Interviewer: The target is a DUF1145 domain-containing protein from a Myxococcales bacterium: MFILKGAPLQAARAAVLAGWGVGVAAWFVPGLASQRWIVPTLVGIHAIECFAFLPLLRKTGRDGNADLPMLLIFGAVHYLSLDRTPANSDAAEPS

The starting design is an 87-residue minibinder: DELAKKVQEKPGKKAIALLIEYSIEIIELIIEIDDDDDNEEEEEEKEEKLVEKVVELEIKFFENIVESITIQFKLKALEKKKKKKKQ

Backbone model:
Amino acid sequence: MFILKGAPLQAARAAVLAGWGVGVAAWFVPGLASQRWIVPTLVGIHAIECFAFLPLLRKTGRDGNADLPMLLIFGAVHYLSLDRTPANSDAAEPS
Amino acid sequence: DELAKKVQEKPGKKAIALLIEYSIEIIELIIEIDDDDDNEEEEEEKEEKLVEKVVELEIKFFENIVESITIQFKLKALEKKKKKKKQ
Repeated sequence: MFILKGAPLQAARAAVLAGWGVGVAAWFVPGLASQRWIVPTLVGIHAIECFAFLPLLRKTGRDGNADLPMLLIFGAVHYLSLDRTPANSDAAEPS
Repeated sequence: DELAKKVQEKPGKKAIALLIEYSIEIIELIIEIDDDDDNEEEEEEKEEKLVEKVVELEIKFFENIVESITIQFKLKALEKKKKKKKQ
């Protein structure tokens, strides 16, 4: 199972946030008006990713509703950052 | 100028096309996973394909953002050079 961790995870999160930042700025900065396509398409992509990933995360014993905000913002980056082991095989600490 | 506008619009049009194309494939996979739950091995393979398609879409979308910004900076640099020439 691939789990996105550490510096690669932080880089991916930063890249997604930069995309949101540029996309939002395109609606307020006249010089960026040609970038206004970013937010509508980013919303669409992450909405599809929510629809795809929430059922899969429920198999891991997670409350899918707790993951919804993170999936809307980060999409696949959030999904890949999670331990996606099925709940009955999840190795919890002894504590 | 018409060419510059065409080049600037290309990444956004490509992103919309990617969204439509991948949305269809992703939704079909989701439906297949929901319908085929009595075959664990086949379902797991479809889930892996679903994850692969979603990750591919995200990567390609990010590449389009970078391309769009790069194009805008290149066009802005050319415009500045043209203004210098007219002085």

Where do the two meet?

Designer: Two binder helices lie against a largely helical, hydrophobic surface that includes the target's Trp37, Ile45, Ile48, Phe51, Ala52 and Phe53. The target also offers polar partners in Gln35, His46, Glu49 and Lys59. All the structures and outcomes here are computed predictions, and none is a laboratory measurement.

Interviewer: What happens with arginine in place of the binder's Glu58?

Designer: Predicted affinity is about the same. Glutamate hydrogen-bonds to the target's His46 but sits near the like charge of its Glu49. Arginine keeps that bond and forms a salt bridge with Glu49, yet the better charge match brings no evident benefit. The starting sequence remains the working design.

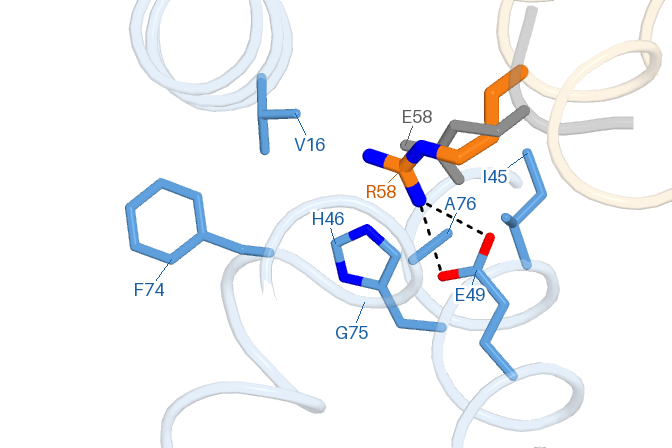
Arginine (orange) in place of Glu58 (gray), with target residues including His46 and Glu49 in blue. Dashes in these pictures mark polar contacts in a single prediction; the text goes by what most predictions agree on, which may be fewer bonds.

Interviewer: And alanine in place of Phe61?

Designer: The design is predicted to bind about as tightly. The ring lies against the target's Trp37, Thr41, Leu42 and Ile45, whereas alanine only grazes Ile45. The contacts don't explain why so much packing can be spared. Phenylalanine stays.

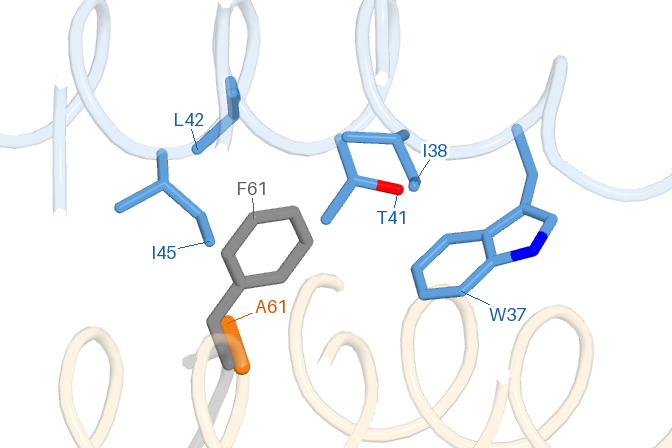
Alanine in place of Phe61, with the target's Trp37, Thr41, Leu42 and Ile45.

Interviewer: What about tyrosine in place of Glu58?

Designer: Predicted affinity hardly moves. Tyrosine removes the like-charge pairing, hydrogen-bonds to the target's His46, Glu49 and Phe74 backbone, and rests against its Ile45 and Ala76. A richer set of contacts need not make a more stable complex, and glutamate is retained.

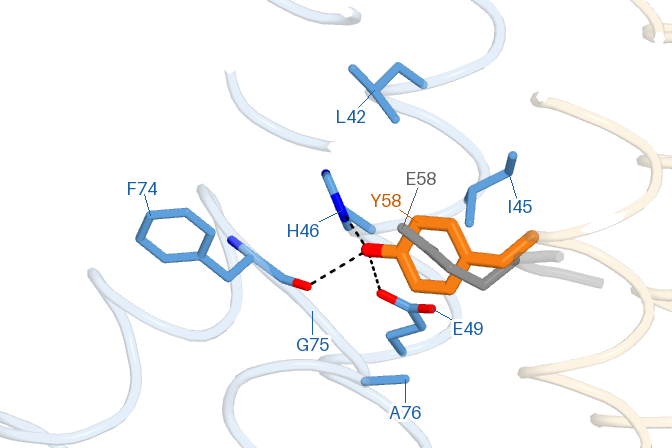
Tyrosine in place of Glu58, among the target's Ile45, His46, Glu49, Phe74 and Ala76.

Interviewer: How does leucine in place of Ile69 fare?

Designer: The predicted stability of the complex is essentially unchanged. Leucine keeps isoleucine's contact with the target's Gln35 and also reaches its Val22. These equally sized hydrophobic side chains seem interchangeable here, and isoleucine stays.

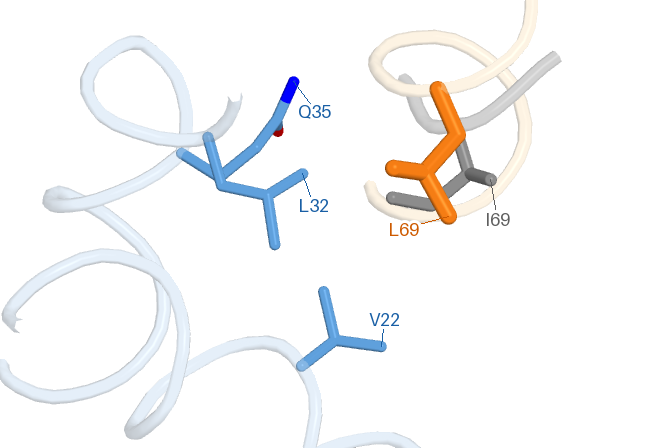
Leucine in place of Ile69, near the target's Val22, Leu32 and Gln35.

Interviewer: And threonine in place of Ile69?

Designer: That is predicted to destabilize the complex. Threonine only brushes the target's Val22 and Gln35, and the binder's Gln72 loses its hydrogen bond to Gln35. Since leucine is tolerated, the position probably prefers a larger nonpolar side chain to a small polar one.

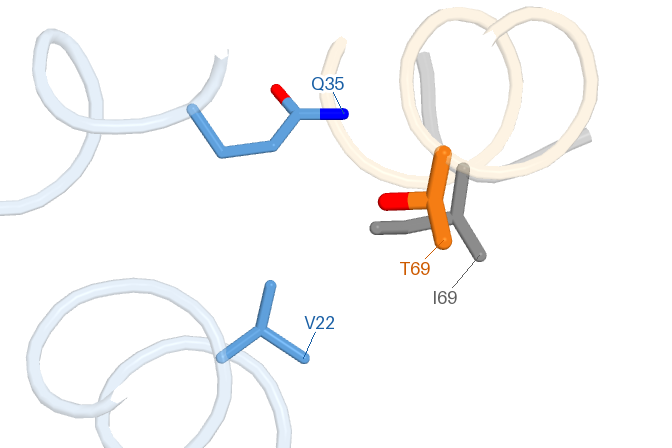
Threonine in place of Ile69, with the target's Val22 and Gln35.

Interviewer: What does leucine in place of Glu47 do?

Designer: It leaves predicted affinity level. Leucine rests against the target's Leu56, as glutamate does, but cannot form the salt bridge to its Lys59. That suggests the bridge contributes little, as is common when water competes for the charges. The replacement is not kept.

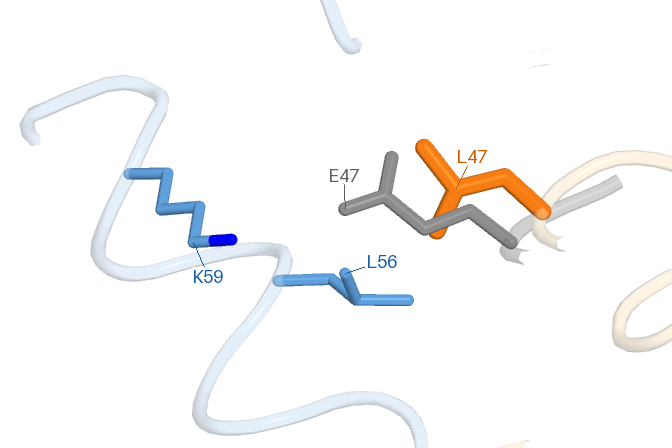
Leucine in place of Glu47, with the target's Leu56 and Lys59.

Interviewer: What about asparagine in place of Gln72?

Designer: No real change in binding is predicted. The shorter amide still hydrogen-bonds to the backbone of the target's Gly31 but loses the bond to its Gln35. That bond appears dispensable, so its loss alone is unlikely to explain the threonine result at binder position 69. Glutamine stays.

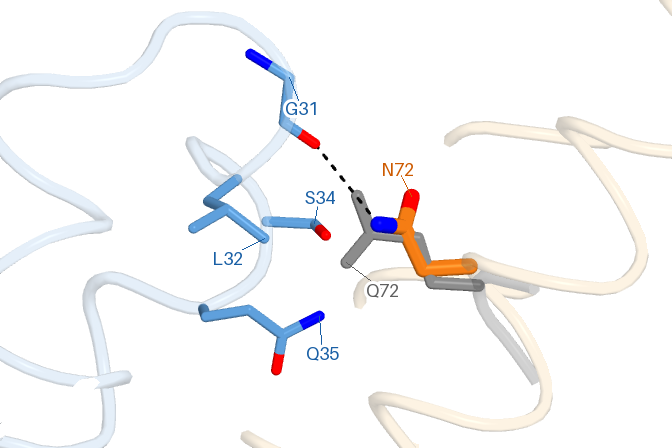
Asparagine in place of Gln72, near the target's Gly31 and Gln35.

Interviewer: And threonine in place of Ile30?

Designer: Predicted affinity increases, and this becomes the working design. Threonine touches the target's Phe51 and Ala52, just as isoleucine does. Along the same binder helix, Leu19, Ser23 and Ile27 gain contacts with the target's Thr41, Ile48 and Phe51 respectively, while the binder's Glu47 loses its salt bridge. The smaller side chain may let the helix settle more closely against the target.

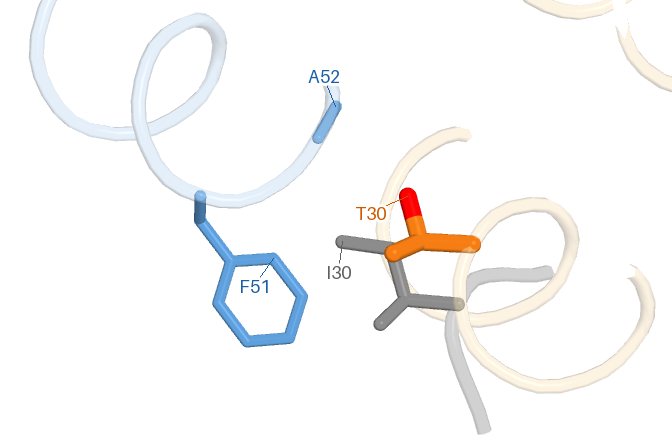
Threonine in place of Ile30, beside the target's Phe51 and Ala52.

Interviewer: With Thr30 carried forward, what comes of arginine in place of Gly12?

Designer: The design is predicted to bind much as before. Arginine leans on the target's Trp37, which glycine scarcely reaches, but the binder loses contacts with the target's Ser34, Ile38 and Thr41. The gain and losses may cancel, and glycine remains.

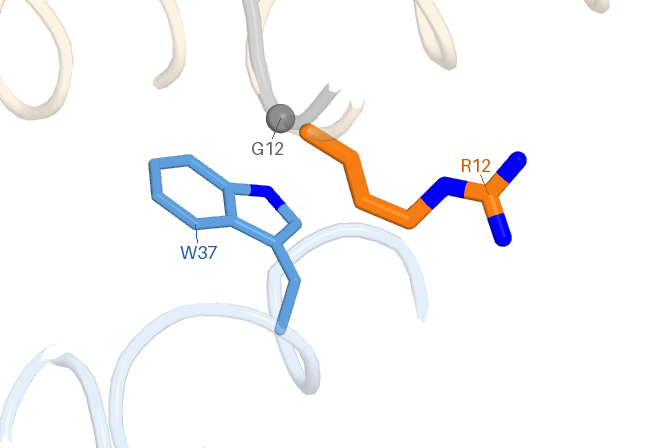
Arginine in place of Gly12, beside the target's Trp37.

Interviewer: How about tryptophan in place of Val54?

Designer: Predicted affinity decreases sharply. Valine fits against the target's Glu49 and Phe53, while tryptophan lies against its Ala76, Val77 and Leu80 instead. On the other binder helix, Ile26 and Thr30 lose their contacts with the target's Ile48 and Phe51. The large ring probably cannot fit valine's space and forces the interface to rearrange.

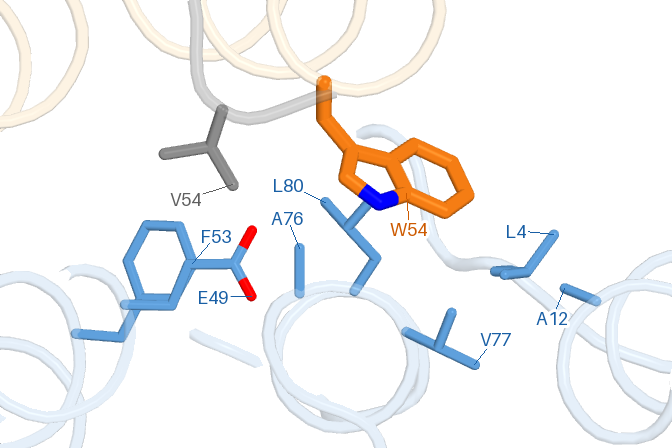
Tryptophan in place of Val54, with the target's Glu49, Phe53, Ala76, Val77 and Leu80.

Interviewer: And phenylalanine in place of Glu47?

Designer: This design is predicted to bind more weakly. The ring meets the target's Leu56, as glutamate does, but finds no new partner, and the binder's Leu50 loses contact with the target's Phe53. Leucine is tolerated here in the starting design, so bulk or shape is a likelier cause than the missing charge.

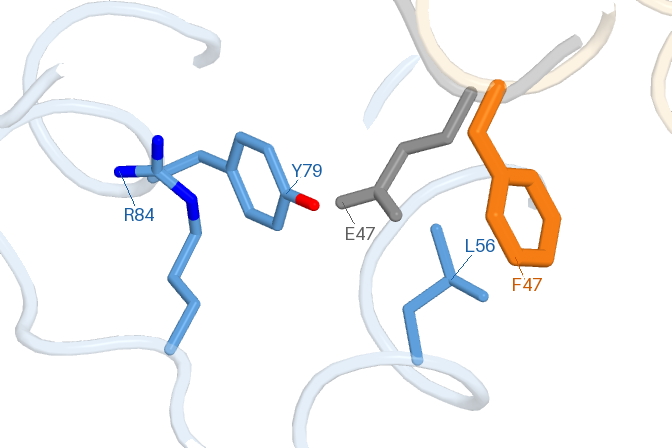
Phenylalanine in place of Glu47, with the target's Leu56, Tyr79 and Arg84.

Interviewer: What happens with tryptophan in place of Gly12?

Designer: The replacement is predicted to destabilize the complex. Like arginine, it gains packing against the target's Trp37 while contacts with the target's Ser34 and Thr41 disappear. Here the binder's Leu19 also parts from the target's Gly44. A rigid ring may be harder to accommodate than flexible arginine.

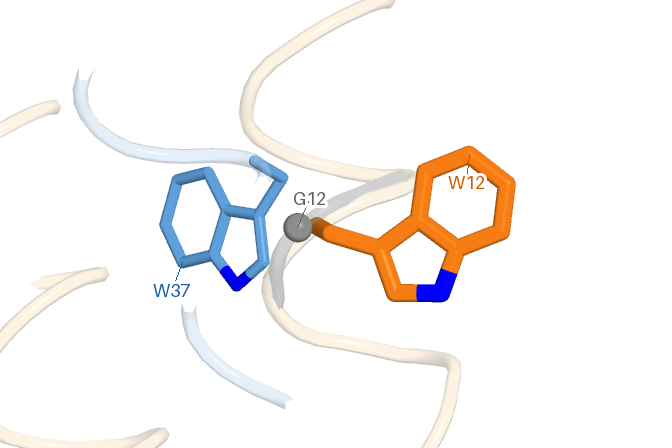
Tryptophan in place of Gly12, beside the target's Trp37.

Interviewer: What about valine in place of Ile27?

Designer: Predicted affinity holds steady. Both side chains reach the target's Phe51, so isoleucine's extra carbon seems unnecessary for that contact. The working design keeps isoleucine.

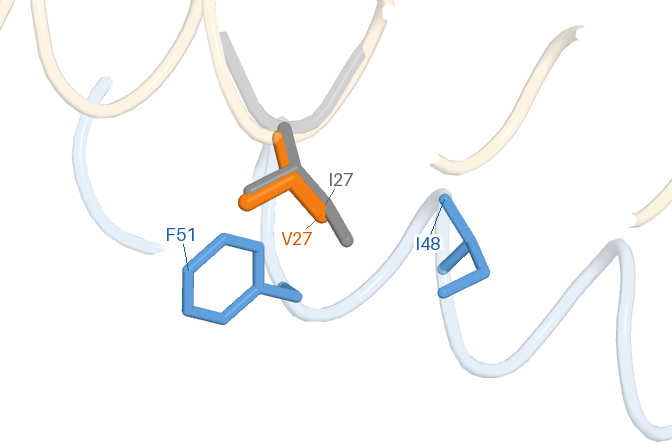
Valine in place of Ile27, near the target's Ile48 and Phe51.

Interviewer: And histidine in place of Leu50?

Designer: The design is predicted to bind far more weakly. Leucine nestles against the target's Ala52 and Phe53, whereas histidine makes no consistent contact with the target. Farther along the binder helix, Phe61 and Ile69 lose touch with the target's Ile38 and Gln35. A flat, polar ring is probably a poor match for this hydrophobic patch.

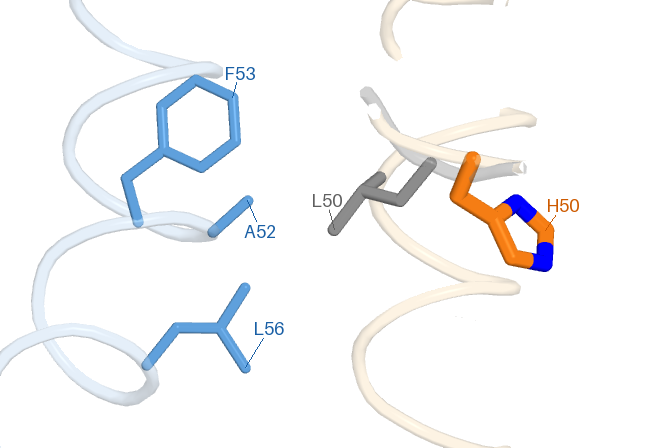
Histidine in place of Leu50, with the target's Ala52, Phe53 and Leu56.

Interviewer: How does glutamine in place of Glu40 fare?

Designer: It makes no appreciable difference to predicted affinity. Glutamate only skims the target's Ser89, and glutamine has no lasting partner on the target. The charge seems unimportant at this peripheral position, and glutamate stays.

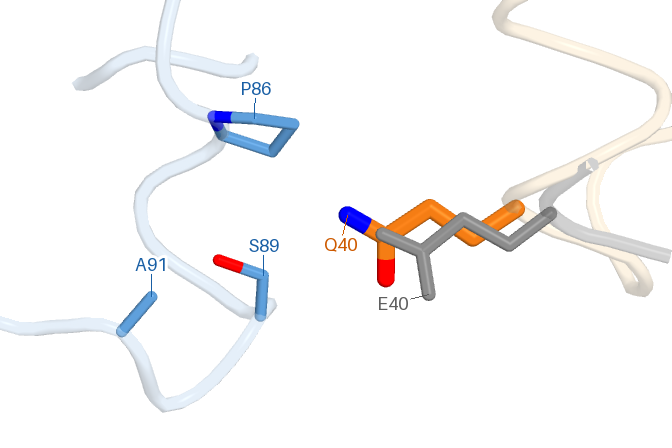
Glutamine in place of Glu40, with the target's Pro86, Ser89 and Ala91.

Interviewer: What does aspartate in place of Glu47 do?

Designer: Predicted affinity decreases. Aspartate keeps the contact with the target's Leu56 and restores a salt bridge to its Lys59. Some packing is gained elsewhere, but the binder's Leu19, Thr30 and Leu50 lose contacts with the target's Thr41, Ala52 and Phe53. The shorter side chain may shift the binder at a cost the bridge does not repay.

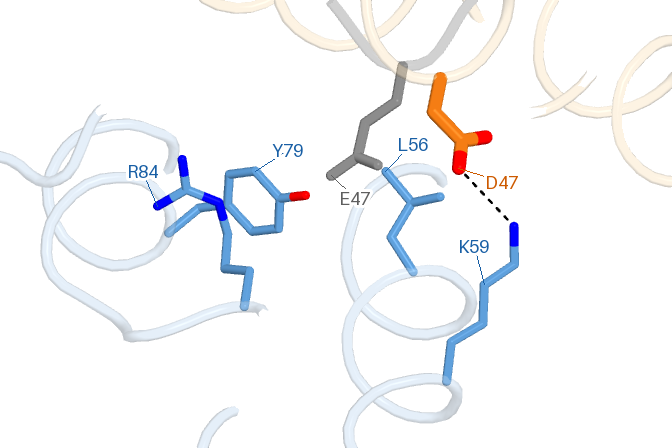
Aspartate in place of Glu47, with the target's Leu56, Lys59, Tyr79 and Arg84.

Interviewer: And valine in place of Glu43?

Designer: That is predicted to stabilize the complex, and it joins the working design. Glutamate's salt bridge to the target's Lys59 disappears, and valine has no persistent target contact. Elsewhere, the binder's Phe62 and Ile65 gain contacts with the target's Gly19 and Trp37, while its Thr30 leaves the target's Ala52. The benefit may be indirect, since valine's own contacts don't explain it.

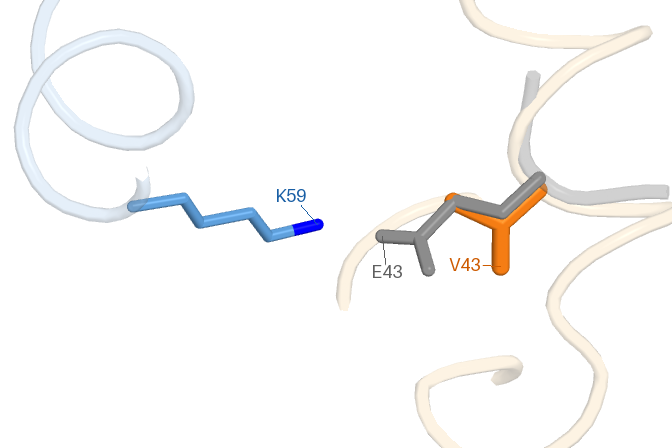
Valine in place of Glu43, with the target's Lys59.

Interviewer: Which design is best overall?

Designer: The one with threonine in place of Ile30 and valine in place of Glu43, which is predicted to bind far more tightly than the starting design: DELAKKVQEKPGKKAIALLIEYSIEIIELTIEIDDDDDNEEEVEEKEEKLVEKVVELEIKFFENIVESITIQFKLKALEKKKKKKKQ

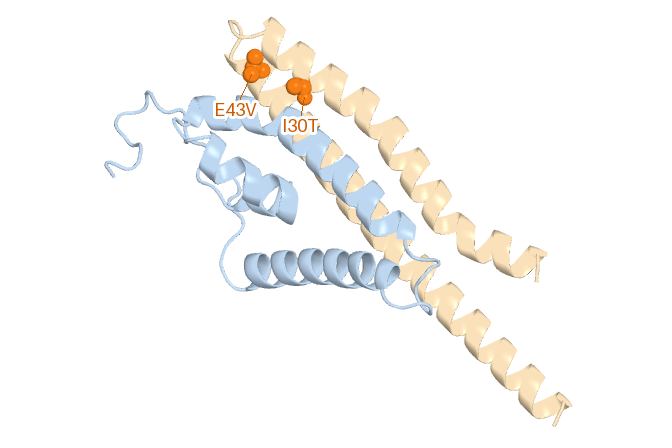
The whole final complex, with the target pale blue, the binder pale orange, and the binder's Thr30 and Val43 side chains as orange spheres.

Interviewer: What does this target want from a binder?

Designer: The predictions favor closely fitting hydrophobic side chains of moderate size. The clearest cases are the binder's Leu50 near the target's Ala52, and its Val54 against the target's Glu49 and Phe53. Binder position 69 suits isoleucine or leucine beside the target's Gln35. On the other binder helix, Leu19, Ser23, Ile26, Ile27 and Thr30 follow the target from Thr41 to Phe51, with threonine preferred to isoleucine at position 30. The binder's Phe61 makes broad contact, although alanine is tolerated there.

Salt bridges earn little in these predictions. Binder position 58 accepts glutamate, arginine or tyrosine, each hydrogen-bonded to the target's His46, and position 43 does better with valine than with a glutamate paired to the target's Lys59. On the binder, the predictions argue against tryptophan at 12 or 54, histidine at 50, threonine at 69, and phenylalanine or aspartate at 47. They favor side chains that let both helices sit well against the target over ones that simply add a local contact.